Student: The target is a DUF2642 domain-containing protein from Bacillaceae: MNVKDFRRAAKRLLERQVVVDTTNQTYEGRLRAVEKDYITLCVMSCDHKYNEQIIIRIAEIVALSTL

The starting binder is an antibody Fv: VH: EVQLVQSGAEVKKPGASVKVSCKASGYSFTEHRIHWVRQAPGQGLEWIGGINAFFGYAKYRRKFQGRVTMTADTSTSTVYMELSSLRSEDTAVYYCTRYDEVKPSSSPKYWGQGTLVTVSS VL: DVQVTQSPSSLSASVGDRVTITCRSSQSLYAGYGYNYLSWYLHKPGKAPQLLIYGISNRASGVPDRFSGSGSGTDFTLTISSLQPEDFATYYCLQRLGGPFTFGQGTKVEIK

In silico complex, binder last:
Amino acid sequence: MNVKDFRRAAKRLLERQVVVDTTNQTYEGRLRAVEKDYITLCVMSCDHKYNEQIIIRIAEIVALSTL
Amino acid sequence: EVQLVQSGAEVKKPGASVKVSCKASGYSFTEHRIHWVRQAPGQGLEWIGGINAFFGYAKYRRKFQGRVTMTADTSTSTVYMELSSLRSEDTAVYYCTRYDEVKPSSSPKYWGQGTLVTVSS
Amino acid sequence: DVQVTQSPSSLSASVGDRVTITCRSSQSLYAGYGYNYLSWYLHKPGKAPQLLIYGISNRASGVPDRFSGSGSGTDFTLTISSLQPEDFATYYCLQRLGGPFTFGQGTKVEIK
Repeated sequence: MNVKDFRRAAKRLLERQVVVDTTNQTYEGRLRAVEKDYITLCVMSCDHKYNEQIIIRIAEIVALSTL
Repeated sequence: EVQLVQSGAEVKKPGASVKVSCKASGYSFTEHRIHWVRQAPGQGLEWIGGINAFFGYAKYRRKFQGRVTMTADTSTSTVYMELSSLRSEDTAVYYCTRYDEVKPSSSPKYWGQGTLVTVSS
Repeated sequence: DVQVTQSPSSLSASVGDRVTITCRSSQSLYAGYGYNYLSWYLHKPGKAPQLLIYGISNRASGVPDRFSGSGSGTDFTLTISSLQPEDFATYYCLQRLGGPFTFGQGTKVEIK
């Protein structure tokens, strides 16, 4: 799947709890943004006082889905 | 309403393969994984694996790696689980399931009716 | 690698009894990959598993008040405050790590 098709699919999951499999590890969190070459994921406590966000390069993503 | 409808019961010989289907309706098929769980007679529930329908990406429990293949057909909203090299120990009821809401607290909530696979000589 | 151990494997009880089932996971509810959550299921032969409790203590829709869940860290409990005839079944805890999940071995609750 090319980056344009990936980005279109990923945008349908904005603000949803998602699972991101990368070449190195698996992440779970709320999808906050889909950018040109990366996504941002709220990994912990986005519904709390403190946000923890990570940036994951699209090139490293093997699969993105909900639970 | 979310529904998962599975194919009917199967009787197989050892060494054969079986392919069970799970047709989904009532939700956006590509936005949720479908998981497979089985229960052999007298045994507990066992996760087999799950598939991301849009990417066709599947993860399998290690003990099934090499014998199980999960596929998805987005045009019919159907997931398939194929188990090869069947043994008598593979006799079980097989369920497909989907998580409820997309929240941190989500759990498998929607279940197919189950498919009995019997492996006998 | 998450392992989940239930206790007891079976129990006998009478209608009206308070029943407690314990689940212990090999890892804390919060892991470095995101959230780990524990759920409880009821399962009867010939039927699909039924979700009772999700996120440790939240009752699923339509689940009676007599079912409650509690716990923290690695130790979790399902309590049935007053056992009813329809509650004789096998109960499973489930812990997930991302999408994959693990069931406990099950606890069979039988009529005394």

What is the site like?

Tutor: It spans a target helix carrying Arg12 and Leu13, strands carrying Arg16, Gln17, Val19, Asp21, Glu28 and Ser65, and the loop residues Met1, Thr66 and Leu67. I call binder residues heavy or light, numbered sequentially along each chain. All structures and outcomes here are computed, with no laboratory measurement behind them.

Student: Should I expect heavy Arg33 to Tyr with heavy Asn52 to Arg to leave binding intact, or change it?

Tutor: Change it, much for the worse, the prediction says. Heavy Arg33 forms a salt bridge with target Asp21 and rests against Val19 and Leu67, and both original residues hydrogen-bond to target Ser65. The variant cannot be placed reliably, and this step does not separate the two substitutions.

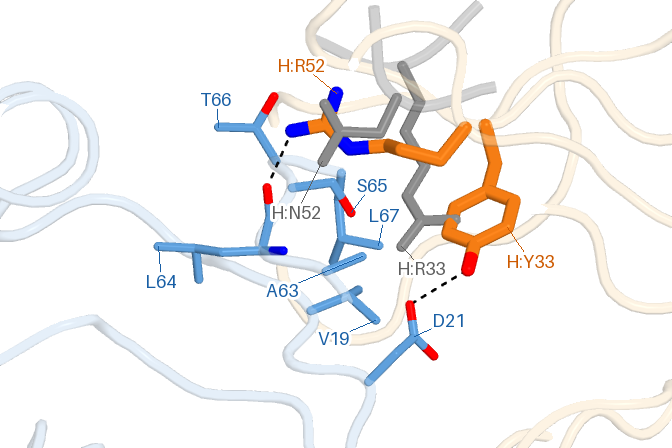
Heavy Arg33 to Tyr and Asn52 to Arg, old side chains gray and new orange, with target Val19, Asp21, Ser65 and Leu67 in blue. Dashes in these pictures mark polar contacts in a single prediction; the text goes by what most predictions agree on, which may be fewer bonds.

Student: Is the version with light Tyr30 to Val and light Tyr35 to His a better binder than the running best?

Tutor: No, they are predicted to be on par. Both tyrosines touch target Met44. Light His35 keeps that contact but loses a hydrogen bond to the target's Ser45 backbone, and light Val30 finds no steady partner. The lost contacts seem dispensable.

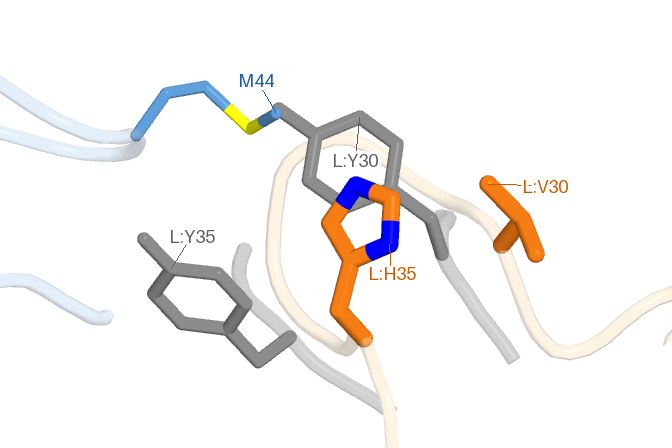
Light Tyr30 to Val and Tyr35 to His near target Met44, with the old binder overlaid on the new pose.

Student: Does heavy His32 to Arg with light Tyr30 to Glu improve complementarity?

Tutor: No, predicted binding worsens. Heavy His32 hydrogen-bonds to target Thr66, light Tyr30 touches target Met44, and the variant's pose is uncertain. Since light Tyr30 was replaceable before, I suspect the heavy arginine, though it is not isolated.

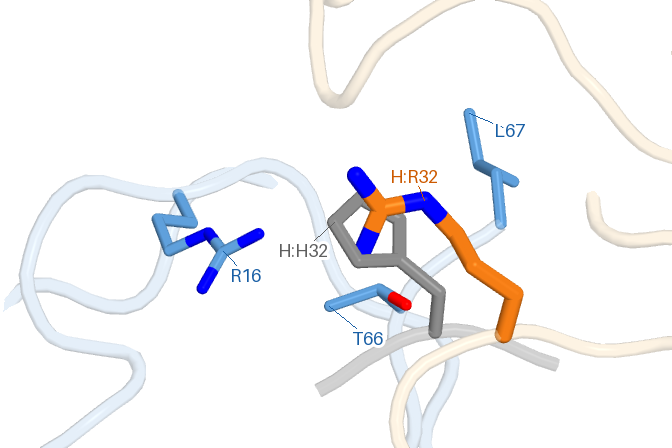
Heavy His32 to Arg beside target Arg16, Thr66 and Leu67.

Student: Is heavy Val102 to Ser deleterious to binding?

Tutor: No, it is predicted to be advantageous, and becomes the running best. Valine lies against target Arg16, Gln17 and Thr66. Serine keeps the last two contacts and adds hydrogen bonds to the target backbone at Gln17 and Leu67. Either its smaller size or its hydroxyl could help.

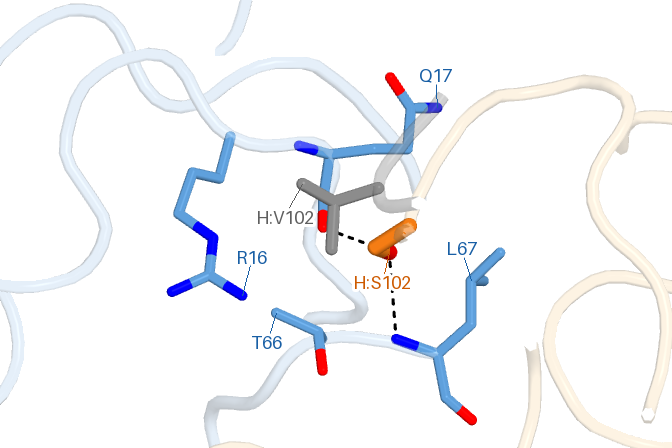
Heavy Val102 to Ser among target Arg16, Gln17, Thr66 and Leu67.

Student: Tell me whether heavy Phe54 to His leaves binding better or worse than the running best.

Tutor: Far worse, as modelled. Phenylalanine leans on target Met1, whereas the histidine variant has no dependable pose. A polar ring may be a poor partner for that greasy side chain.

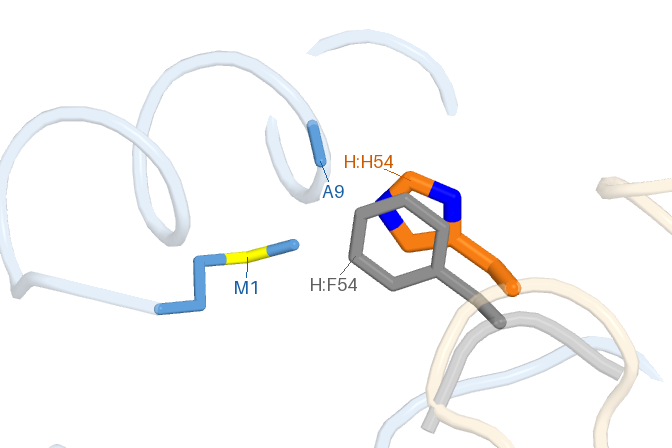
Heavy Phe54 to His near target Met1 and Ala9.

Student: Should I expect heavy Ser28 to Asn to change binding?

Tutor: Expect it to stay about the same. In the running best, serine only grazes target Arg12, and so does asparagine, which suggests a peripheral position. Serine stays.

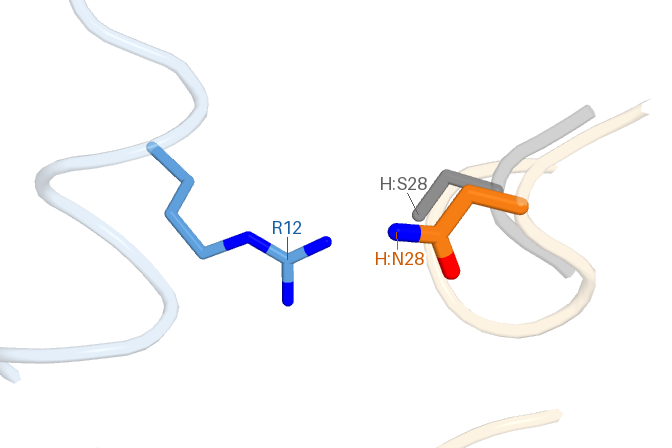
Heavy Ser28 to Asn beside target Arg12.

Student: Does heavy Ser102 to Thr with light Arg96 to Leu make a better binder?

Tutor: No, a far poorer one in the prediction, with no trustworthy pose. Light Arg96 pairs with target Glu28, a salt bridge leucine cannot make. Threonine adds a methyl where heavy Ser102 meets the target backbone. Either could be responsible.

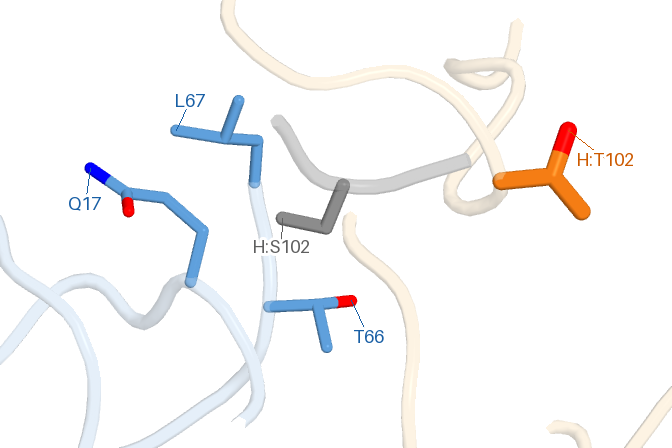
Heavy Ser102 to Thr, overlaid on the earlier pose, with target Gln17, Thr66 and Leu67.

Student: Does heavy Phe54 to Leu improve the fit?

Tutor: Yes, predicted binding improves, and heavy Leu54 joins Ser102 in the running best. Both side chains contact target Met1, so the contacts do not explain the gain. Taken with the histidine result, it suggests that hydrophobicity matters here more than a ring.

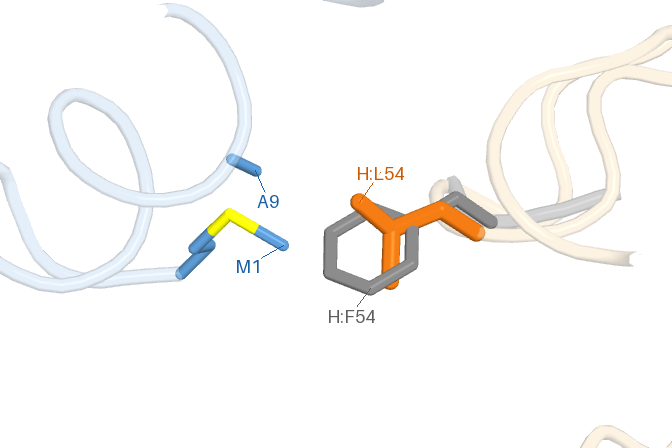
Heavy Phe54 to Leu near target Met1 and Ala9.

Student: Is heavy Glu31 to Gln deleterious?

Tutor: Yes, severely, by the prediction. Glutamate bridges target Arg12 and Arg16, touches Leu13 and makes two backbone hydrogen bonds with Thr66. Glutamine retains just one of those bonds. Elsewhere, heavy Lys59 loses its salt bridge to target Asp21, and new contacts with target Gln17 and Met44 do not compensate. Glutamine is similar in shape but neutral, so charge probably matters.

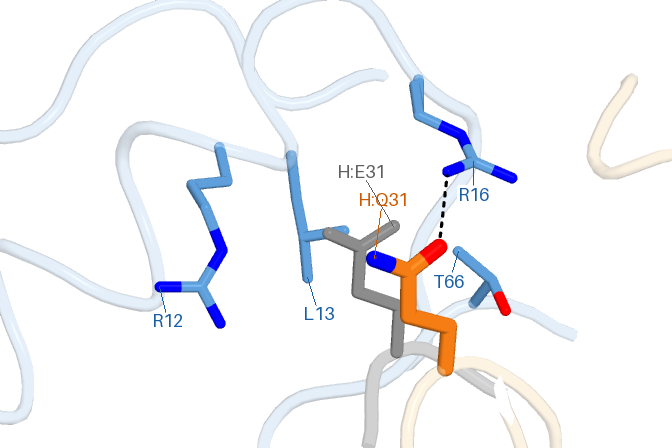
Heavy Glu31 to Gln with target Arg12, Leu13, Arg16 and Thr66.

Student: Tell me whether heavy His32 to Tyr with heavy Ser102 to Thr binds better or worse.

Tutor: Much worse, as computed. Both new residues hydrogen-bond to target Arg16, but histidine's bond to target Thr66 and serine's bonds to the target backbone disappear. Both steps containing heavy Thr102 fare badly, yet neither tests it alone.

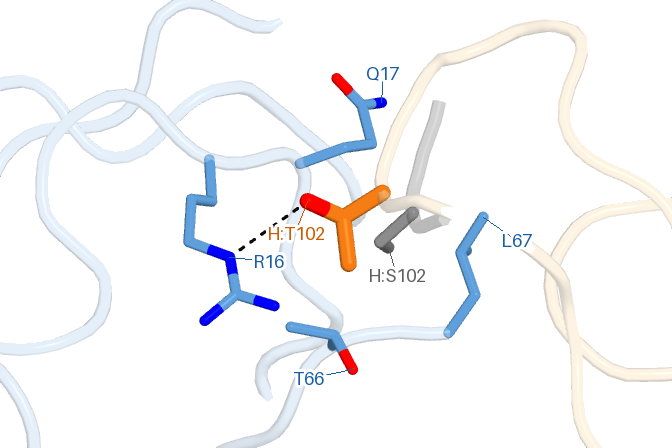
Heavy Ser102 to Thr among target Arg16, Gln17, Thr66 and Leu67.

Student: Should heavy Glu31 to Asn leave binding intact?

Tutor: No, predicted binding falls sharply. Asparagine hydrogen-bonds to target Arg12 and keeps a backbone bond to Thr66, but both salt bridges go. Heavy Arg33 also slips off target Val19 and Leu67. Two neutral amides now point to a need for negative charge.

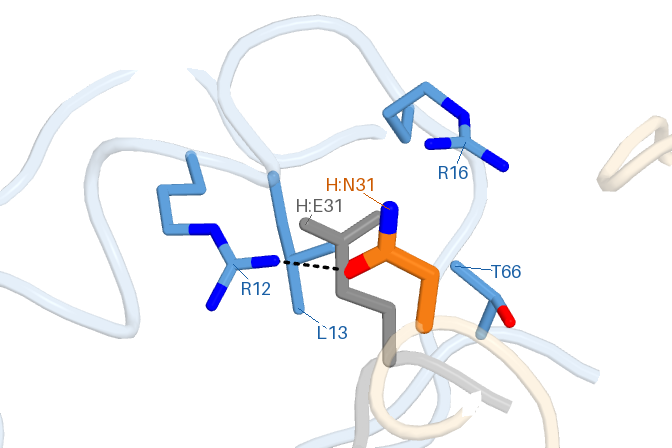
Heavy Glu31 to Asn with target Arg12, Leu13, Arg16 and Thr66.

Student: Is the heavy Ser102 to Asn version better than the running best?

Tutor: No, it is predicted to be poorer. Asparagine keeps the bond to the target's Gln17 backbone but loses the one to Leu67. Heavy Arg33 also parts from target Leu67, and heavy Asn52 loses its bond to target Ser65. The larger side chain may nudge the interface apart.

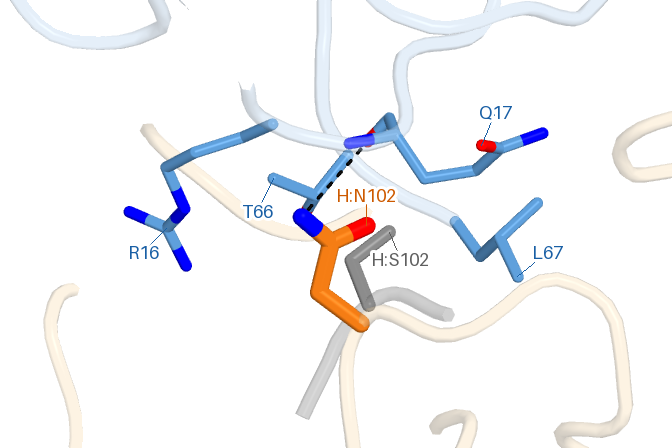
Heavy Ser102 to Asn among target Arg16, Gln17, Thr66 and Leu67.

Student: Does heavy His32 to Asp improve complementarity?

Tutor: No, modelled binding worsens greatly. Histidine bonds to target Thr66, and the variant is too uncertainly placed to show what aspartate does. An acid is evidently not welcome everywhere near target Arg16.

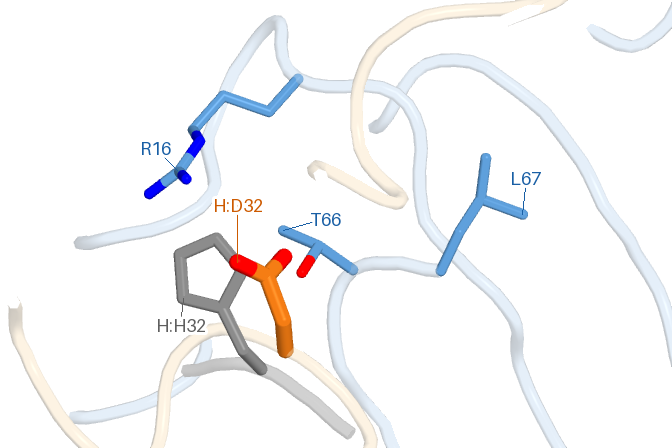
Heavy His32 to Asp, overlaid on the earlier pose, with target Arg16, Thr66 and Leu67.

Student: Is light Gly99 to Trp deleterious?

Tutor: Yes, it is predicted to be. Glycine just brushes target Leu67, while tryptophan rests on target Val19. That added contact does not explain the decline, though the bulky ring may be hard to accommodate.

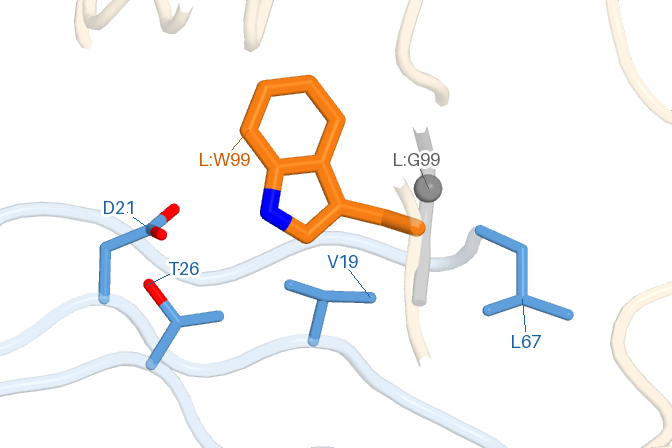
Light Gly99 to Trp near target Val19, Asp21, Thr26 and Leu67.

Student: Tell me whether heavy Glu31 to Ile with light Arg96 to Asn leaves binding better or worse.

Tutor: Far worse, in the prediction. Heavy Ile31 preserves the contact with target Leu13 and the backbone bonds with Thr66, but not the salt bridges. Light Asn96 loses hold of target Glu28 and Leu67, and heavy Ser102 loses its bond to target Gln17. Missing charge pairs are a plausible cause, though I cannot divide the blame.

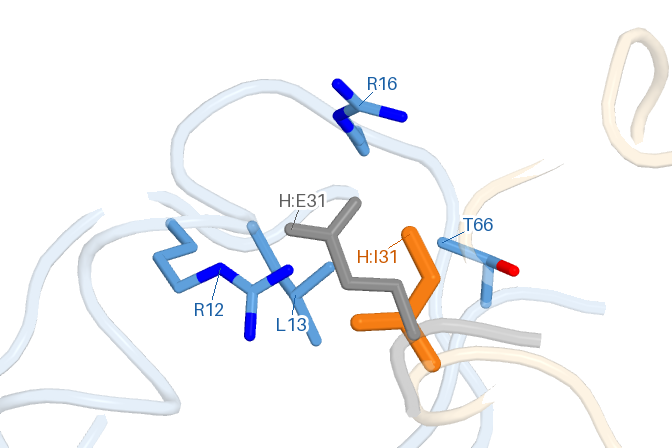
Heavy Glu31 to Ile with target Arg12, Leu13, Arg16 and Thr66.

Student: Should I expect heavy Arg33 to Asn to change binding?

Tutor: Expect a large change for the worse. Arginine reaches target Val19, Asp21, Ser65 and Leu67, and without it no reliable pose emerges. Asparagine probably lacks both the reach and the charge. This time the position is tested alone.

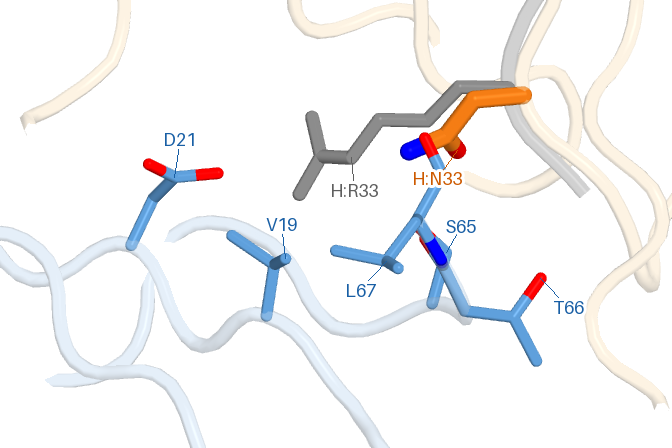
Heavy Arg33 to Asn, overlaid on the earlier pose, with target Val19, Asp21, Ser65 and Leu67.

Student: Does heavy Asn52 to Ala with heavy Ser102 to Gly make a better binder?

Tutor: Yes, a far better one as predicted, and both enter the running best. Heavy Asn52 hydrogen-bonds to target Leu64 and Ser65, whereas alanine only skims Ala63 and Ser65. Glycine likewise gives up serine's bonds to target Gln17 and Leu67. Lost bonds do not explain a gain; perhaps smaller residues let the surrounding interface settle. Neither substitution can take the credit alone.

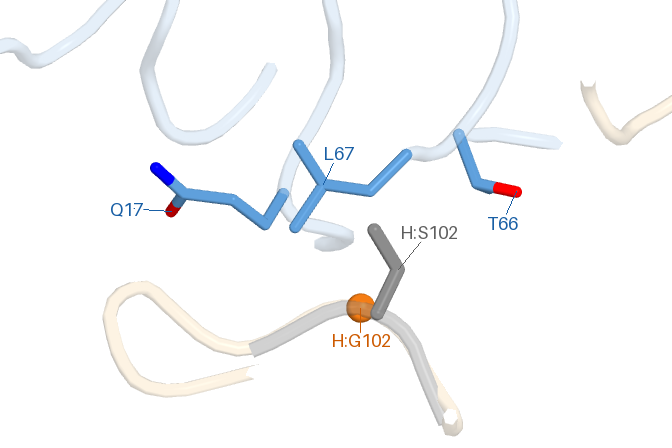
Heavy Ser102 to Gly beside target Gln17, Thr66 and Leu67.

Student: Does heavy Tyr99 to Glu improve the fit?

Tutor: No, computed binding worsens greatly. Both residues touch target Leu67, but a carboxylate is probably a poor replacement for an aromatic ring against that nonpolar side chain.

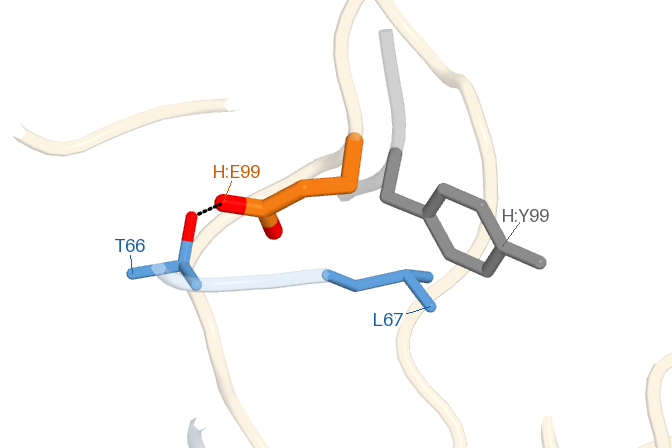
Heavy Tyr99 to Glu beside target Thr66 and Leu67.

Student: Which design is best overall?

Tutor: The one with heavy Asn52 to Ala, Phe54 to Leu and Val102 to Gly, and an unchanged light chain. It is predicted to bind far better than the start, with a confidently modelled interface: VH: EVQLVQSGAEVKKPGASVKVSCKASGYSFTEHRIHWVRQAPGQGLEWIGGIAALFGYAKYRRKFQGRVTMTADTSTSTVYMELSSLRSEDTAVYYCTRYDEGKPSSSPKYWGQGTLVTVSS VL: DVQVTQSPSSLSASVGDRVTITCRSSQSLYAGYGYNYLSWYLHKPGKAPQLLIYGISNRASGVPDRFSGSGSGTDFTLTISSLQPEDFATYYCLQRLGGPFTFGQGTKVEIK

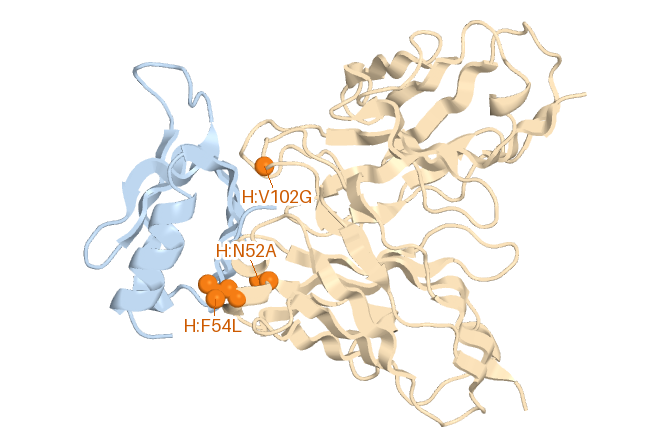
The final complex, target pale blue and binder pale orange, with side chains that differ from the start as orange spheres.

Student: What does this target want from a binder?

Tutor: The predictions favor matched charges: heavy Glu31 against target Arg12 and Arg16, and heavy Arg33 against target Asp21. Light Arg96 against target Glu28 probably belongs with them, though it is only changed in pairs. In the final model, heavy Lys59 and Glu101 also pair with target Asp21 and Arg16, respectively, but neither is varied.

Around those charges, they favor heavy His32 bonding to target Thr66, the ring of heavy Tyr99 on target Leu67, and a hydrophobic residue at heavy 54 on target Met1, leucine being the best tried. At heavy 52 and 102 they favor small residues, alanine and glycine together, even at the cost of hydrogen bonds. Heavy 28 and light 30 and 35 tolerate some change.

They argue against neutralizing the salt bridges at heavy 31 and 33, placing histidine at heavy 54 or an acid at heavy 32 or 99, and adding bulk at heavy 102 or light 99.